# Binding a strand edge and a helix face on a DUF2007 protein

This site on the DUF2007 domain-containing protein from Brevundimonas poses a mixed chemical problem. A strand offers backbone groups for hydrogen bonding, a neighbouring helix carries leucine and phenylalanine side chains, and the surrounding loops bear charges of both signs. A binder has to accommodate all of these on one small surface.

Target sequence: MSYLVTYEAGEKDLATCVSDDRAALRLAALFEAQGLTGVIIQDGGTGEVFSPVAFRLRCGQGSQATRGVD

Starting design, a minibinder of 76 residues: NPEIFEFLIKAKDYGMVISFEGGRLVIRTFDPNGRLLKEEEKNVTVEEFIRILRRIAEKDGELVPIVNAVIKFLQQ

A model of the two together, with the target as the first chain:
Amino acid sequence: MSYLVTYEAGEKDLATCVSDDRAALRLAALFEAQGLTGVIIQDGGTGEVFSPVAFRLRCGQGSQATRGVD
Amino acid sequence: NPEIFEFLIKAKDYGMVISFEGGRLVIRTFDPNGRLLKEEEKNVTVEEFIRILRRIAEKDGELVPIVNAVIKFLQQ
């Protein structure tokens, strides 16, 4: 399964394709840390488009959940 | 399984696909109509791939943010 991580670029269409959902989330977070806008993750198989927040919720966060229980 | 990583650029005057998998770097360059103009292949380390990405960003400043993000991704 592949994912396209894109953002709003000027005159270019720019994308990075990665093979797993955690990689897609890491890359999207790095794009957002750069101040890039319009960051999305697209499922390469279904064509479904997600915001990074929506994608994170769908993928679950088992290790993060233990810290959030505090 | 080896991580598949592709970097797609579609500009007004050209397209480029940079693929990196298992140390194999393939760079494909396309005209605006999607016709393949050039394909280059070589084996590189992750560190060499990072240096290539930096040189690409030096030549086209619009690529700096995506290249910086990809380098940080690769270094983690």

All structures and binding effects described here are computed, and none has been measured.

In the starting model, the binder's first strand pairs with the target strand running from Asp13 to Cys17, while its second helix lies against the target's helix. Each step makes one substitution in the current lead, meaning the best design up to that point.

## The second helix and the neighbouring strand

Step 1 changes isoleucine 66 to lysine in the binder's second helix and is predicted to impair binding severely. The isoleucine sits among target Tyr7, Leu14, Ala15 and Phe31, whereas the lysine variant cannot be placed reliably on the target. The likely cause is the cost of taking a charge out of water and into a largely nonpolar pocket.

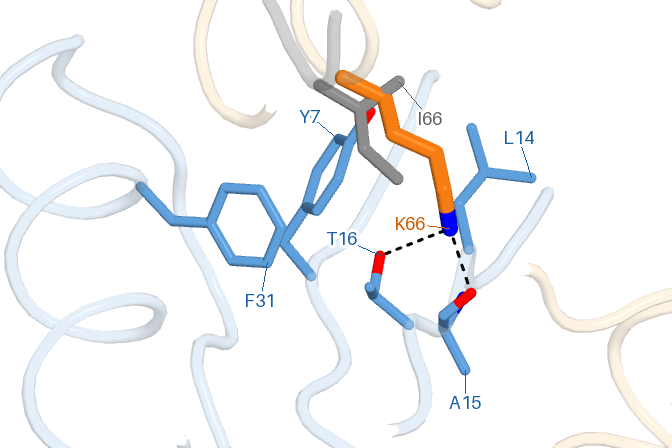
Isoleucine 66 to lysine beside target Tyr7, Leu14, Ala15 and Phe31, with the old side chain gray, the new one orange and target residues blue. Dashes in these pictures mark polar contacts in a single prediction; only those that persist from model to model count as bonds in the text.

Step 2, asparagine 68 to serine on the same helix, is expected to leave affinity about the same. Both side chains only graze target Gln34, so shortening this polar residue changes little at the interface. The starting design remains the current lead.

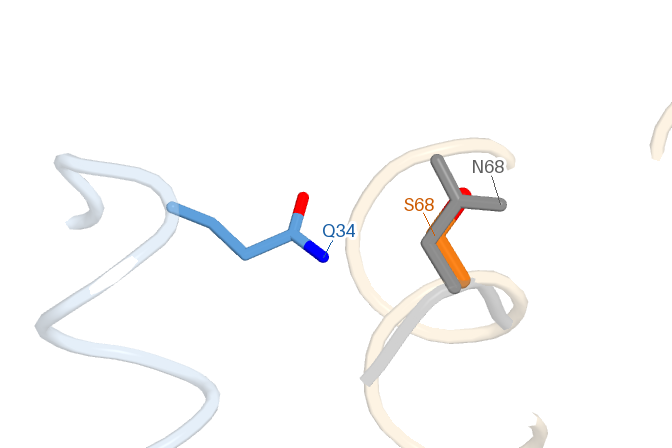
Asparagine 68 to serine, with target Gln34.

In step 3, changing isoleucine 9 to glutamine in the binder's first strand is expected to reduce affinity sharply. The isoleucine rests against target Leu14, and with glutamine no dependable bound arrangement emerges. A branched hydrocarbon suits both a strand and a leucine neighbour, so a flexible amide may give up both advantages.

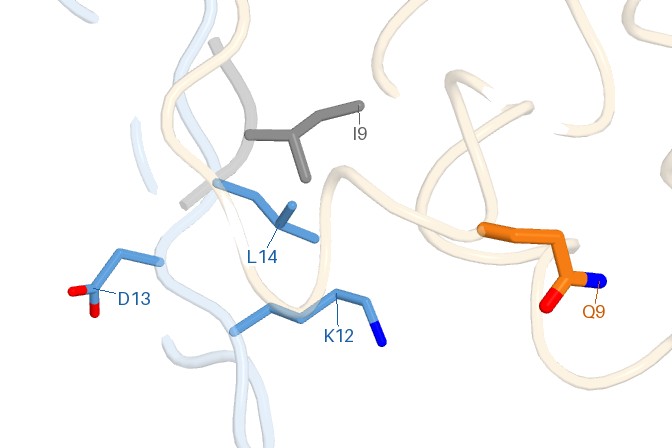
Isoleucine 9 to glutamine, overlaid on the earlier design's pose, with target Lys12, Asp13 and Leu14.

Step 4 takes alanine 69 to serine in the second helix, with little predicted effect on binding. Alanine touches target Leu30 and Phe31. Serine keeps Phe31 and trades Leu30 for a hydrogen bond to target Gln34, while binder Glu3 no longer lies near the like charge of target Asp20. These changes may roughly cancel, and alanine stays.

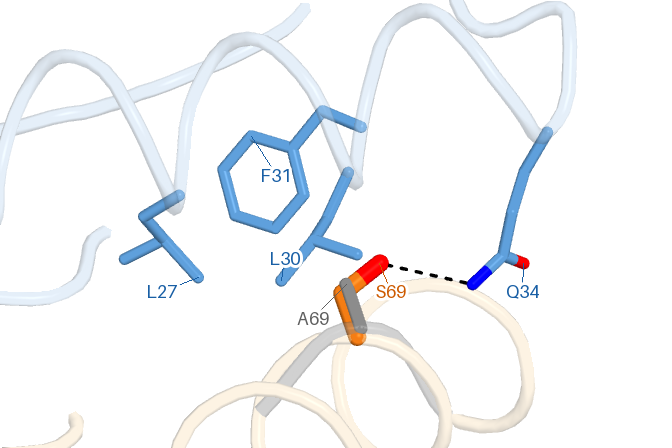
Alanine 69 to serine, with target Leu27, Leu30, Phe31 and Gln34.

Expected affinity hardly moves in step 5, asparagine 68 to methionine. The longer, nonpolar side chain merely brushes target Gln34, as asparagine does. Extra hydrophobic surface generally helps only where it has a partner, and this position appears to offer none.

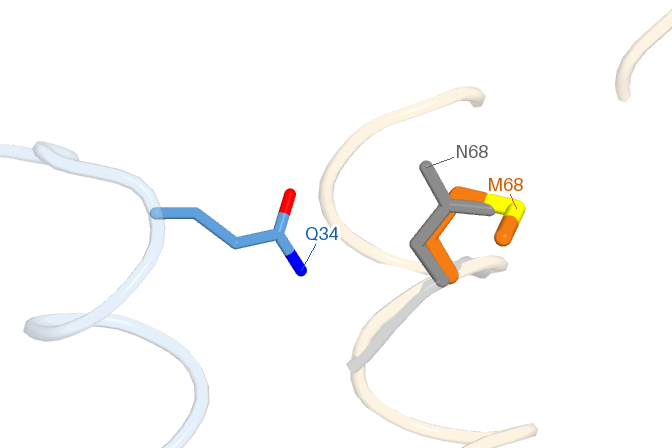
Asparagine 68 to methionine, with target Gln34.

Step 6, isoleucine 66 to glutamate, is predicted to impair binding. Glutamate still touches target Tyr7, Leu14 and Phe31, loses Ala15, and forms hydrogen bonds to Tyr7 and Thr16. Binder Phe7 also comes against target Thr16. The new bonds probably fail to repay the cost of burying a carboxylate. The setback is milder than with lysine, but both charges fare worse than isoleucine.

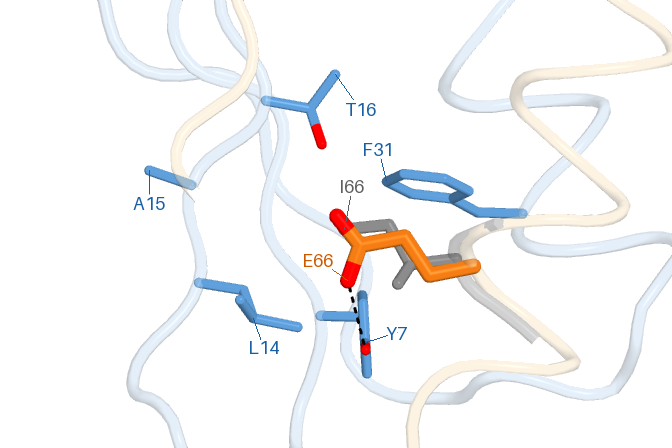
Isoleucine 66 to glutamate, with target Tyr7, Leu14, Ala15, Thr16 and Phe31.

Step 7 reverses a charge farther along the helix, changing lysine 72 to glutamate, and predicted binding is essentially unaffected. Either residue lies against target Leu30. The contact presumably uses the methylene groups that both have, which would make the sign of the charge unimportant.

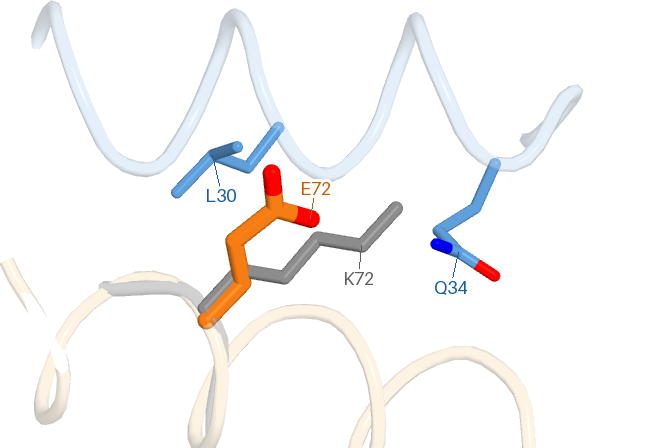
Lysine 72 to glutamate, with target Leu30 and Gln34.

With leucine 63 to tryptophan, near the start of that helix, step 8 leaves expected affinity about level. Leucine touches target Leu14, while tryptophan finds no consistent contact with the target. This suggests that the leucine's contact is dispensable, perhaps because binder Ile9 and Ile66 also cover Leu14. The starting design is still the current lead.

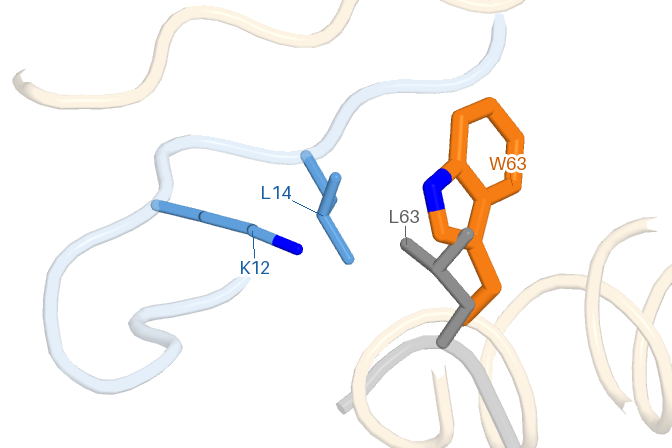
Leucine 63 to tryptophan, with target Lys12 and Leu14.

## The N-terminal loop and the far end of the helix

Step 9 changes isoleucine 4 to proline, in the loop entering the binder's first strand, and is predicted to improve binding greatly. Isoleucine only skims target Cys17, Val18 and Ser19. Proline settles against Ser19, and binder Leu8 gains a contact with target Thr16. One plausible reading is that removing a bulky, branched side chain lets the adjoining strand seat better. This variant becomes the current lead.

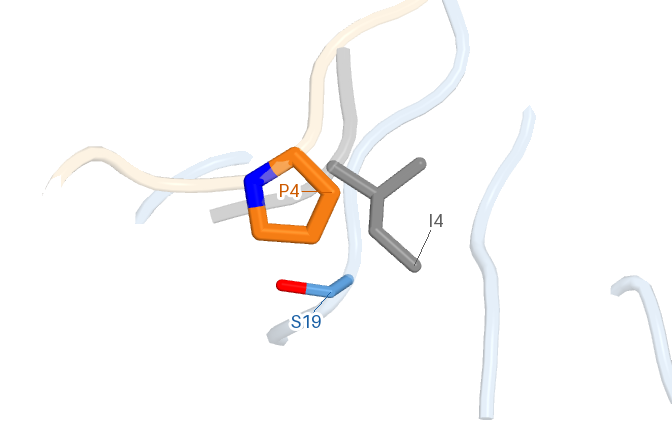
Isoleucine 4 to proline, with target Ser19.

Step 10, phenylalanine 73 to leucine in the second helix, is expected to reduce affinity substantially. In the current lead, the ring spans target Val18, Ala23, Arg26 and Leu27, and the residue's backbone forms a hydrogen bond to Arg26. Leucine retains only the packing against Arg26. Binder Phe5 and Leu8 also lose target Thr16, although the backbone of binder Pro65 gains a hydrogen bond to target Gln34. Leucine is hydrophobic too, but it seems to lack the reach and breadth to fill this site, so phenylalanine is kept.

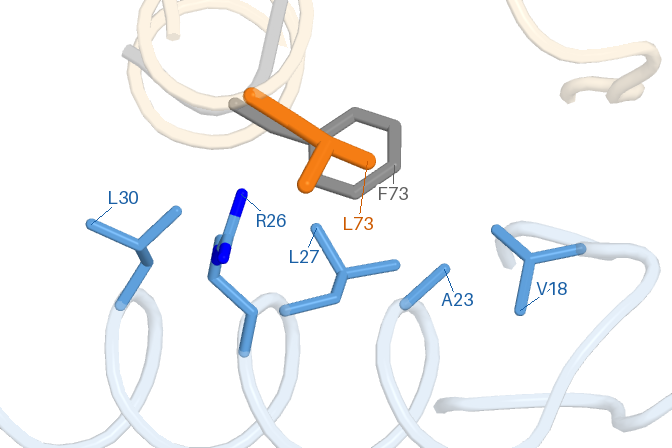
Phenylalanine 73 to leucine, with target Val18, Ala23, Arg26, Leu27 and Leu30.

## In and around the paired strand

In step 11, changing phenylalanine 5 to isoleucine in the first strand is expected to enhance affinity. The ring lies on target Thr16 and Val18, whereas isoleucine touches Val18 and Leu27, linking the target's strand and helix. Binder Glu62 gains a hydrogen bond to the backbone of target Lys12, and the backbone of binder Pro65 gains one to target Gln34. Binder Pro4 loses its packing against target Ser19. Isoleucine's compact shape and preference for strands may explain the net benefit, and it joins Pro4 in the current lead.

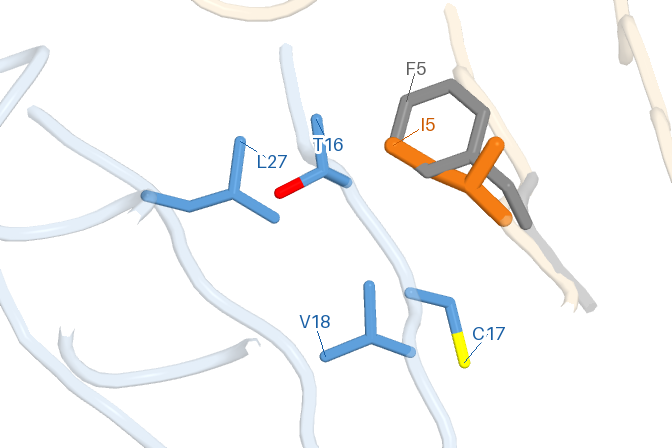
Phenylalanine 5 to isoleucine, with target Thr16, Cys17, Val18 and Leu27.

Step 12 takes isoleucine 5 to tryptophan and is predicted to impair binding heavily. Tryptophan keeps target Val18 but loses Leu27, and binder Glu62 loses its bond to the backbone of target Lys12. Binder Ile66 gains a backbone hydrogen bond to target Tyr7 and binder Phe73 reaches target Leu30, but these do not make up the difference. The indole is probably too large for the space that isoleucine occupies.

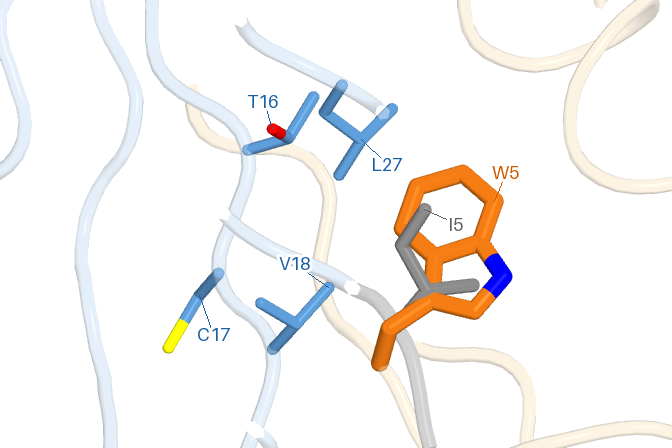
Isoleucine 5 to tryptophan, with target Thr16, Cys17, Val18 and Leu27.

Phenylalanine 7 to isoleucine, the substitution in step 13, is predicted to improve binding. Both residues at this strand position make only marginal contact with target Ala15, so the local contacts do not explain the result. Elsewhere, binder Tyr14 comes against target Lys12 and binder Gln76 gains a hydrogen bond to target Arg26. The effect could be indirect, through the binder's own packing. The current lead now carries Pro4, Ile5 and Ile7.

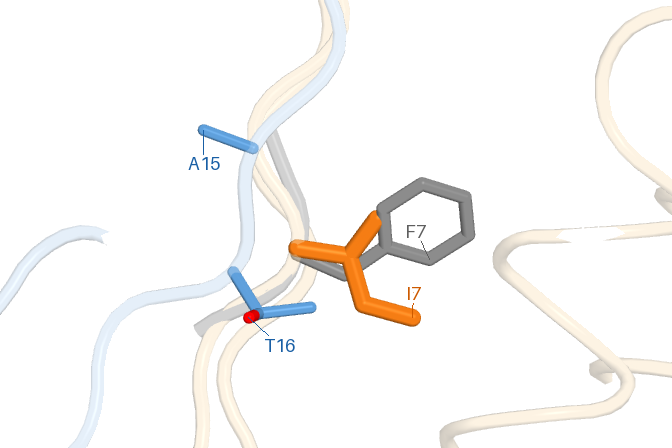
Phenylalanine 7 to isoleucine, with target Ala15 and Thr16.

Step 14, lysine 10 to arginine, makes no appreciable difference to expected affinity. Either residue pairs with target Asp13 through a hydrogen bond between the two backbones. Swapping one long, positive side chain for another leaves that bond intact, and lysine is retained.

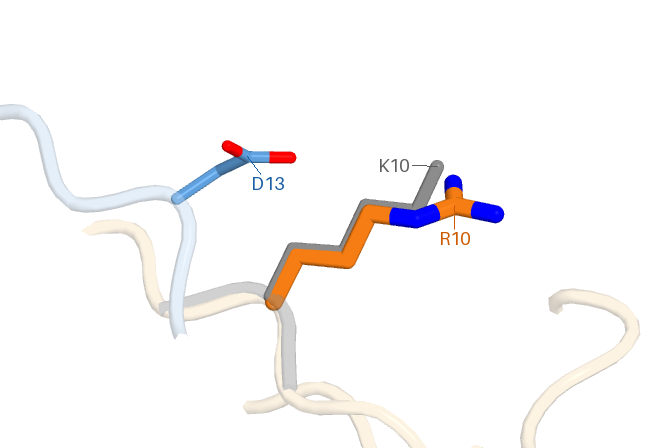
Lysine 10 to arginine, with target Asp13.

Step 15 changes proline 4 to alanine in the loop before the strand, and predicted binding holds about steady. In this background, both residues lie only at the fringe of target Cys17, Val18 and Ser19. Alanine lacks proline's ring yet does about as well, so the gain in step 9 may owe more to removing isoleucine than to stiffening the loop. Proline stays in the current lead.

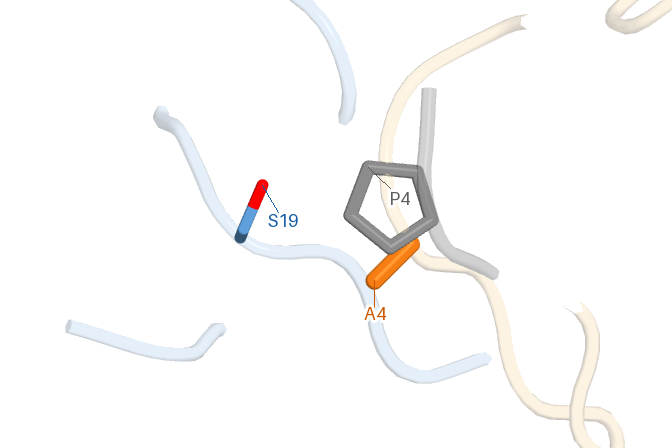
Proline 4 to alanine, with target Ser19.

In step 16, leucine 8 to arginine is expected neither to enhance nor to reduce affinity noticeably. Leucine touches target Leu4 and Ala15, while arginine touches Leu4 and Cys17, and both keep the backbone pairing with Ala15. Arginine's hydrocarbon stem can probably stand in for leucine while its charged tip remains in water.

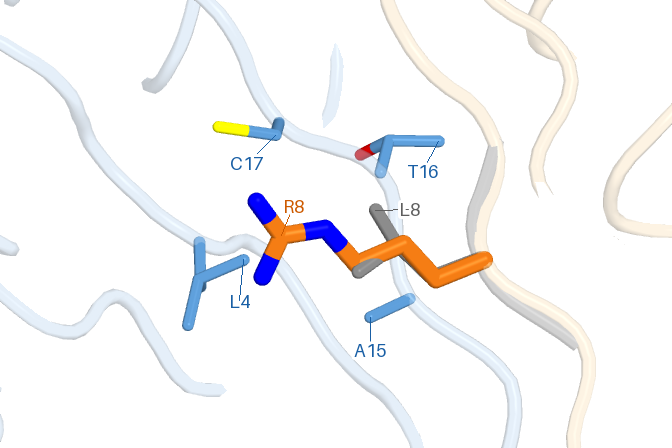
Leucine 8 to arginine, with target Leu4, Ala15, Thr16 and Cys17.

Step 17 changes leucine 8 to phenylalanine, leaving predicted binding much as it is. The ring lies against target Cys17 in place of Leu4 and Ala15, and the backbone bond to Ala15 persists. With aliphatic, charged and aromatic residues faring alike, the backbone appears to matter more here than the side chain. Leucine is kept.

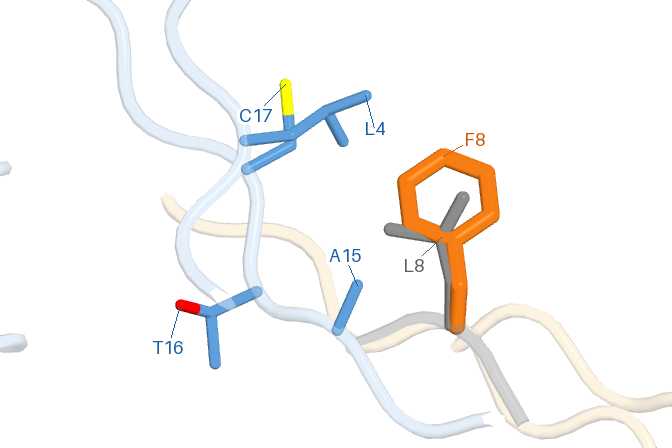
Leucine 8 to phenylalanine, with target Leu4, Ala15, Thr16 and Cys17.

Step 18, isoleucine 5 to glutamate, is expected to reduce affinity by a wide margin. Glutamate forms a backbone hydrogen bond with target Cys17 but gives up the packing against Val18 and Leu27, and binder Glu62 loses its hold on target Gly10. Binder Pro2, Phe73 and Gln76 gain packing against target Asp20, Leu30 and Arg26 respectively, and binder Glu3 no longer sits near Asp20. These gains apparently cannot offset replacing a well-fitted nonpolar side chain with a charged one.

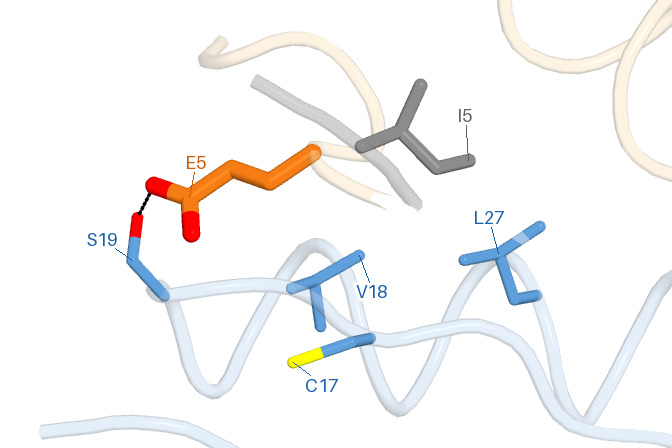
Isoleucine 5 to glutamate, with target Cys17, Val18, Ser19 and Leu27.

## The interface as a whole

The best design overall comes from step 13 and combines isoleucine 4 to proline, phenylalanine 5 to isoleucine and phenylalanine 7 to isoleucine. Together, these substitutions are predicted to improve binding greatly over the start.

Final sequence: NPEPIEILIKAKDYGMVISFEGGRLVIRTFDPNGRLLKEEEKNVTVEEFIRILRRIAEKDGELVPIVNAVIKFLQQ

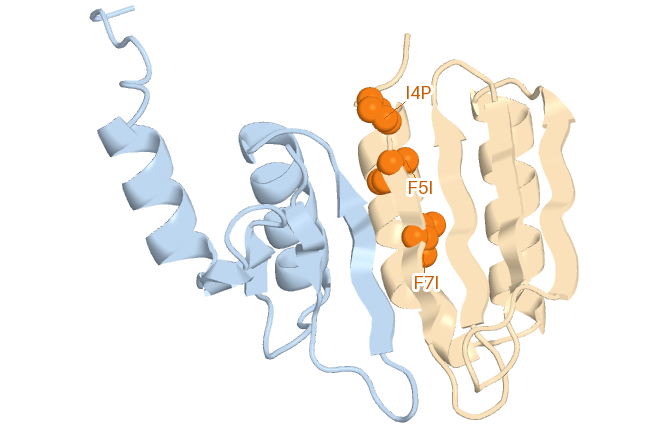
The whole final complex, with the target pale blue, the binder pale orange and the side chains that differ from the start as orange spheres.

The predictions favor a binder that pairs backbones with the target strand and supports that pairing with well-fitted nonpolar side chains. Binder positions 6, 8 and 10 bond to target Cys17, Ala15 and Asp13. Alongside them, the favored residues are isoleucine at 5 against target Val18 and Leu27, isoleucine at 9 against target Leu14, isoleucine at 66 in the pocket around target Tyr7 and Phe31, and phenylalanine at 73 across target Ala23, Arg26 and Leu27. Proline or alanine suits binder position 4, and isoleucine is preferred to phenylalanine at 7. Binder Asp60 and Glu62 form modelled salt bridges with target Lys12, though no step tests their contribution.

Binder positions 8, 10, 63, 68, 69 and 72 tolerate the substitutions tried, without a clear predicted gain. The choices the predictions argue against are a charge at 5 or 66, a polar amide at 9, a bulky aromatic at 5, isoleucine at 4, and a smaller aliphatic residue in place of the ring at 73.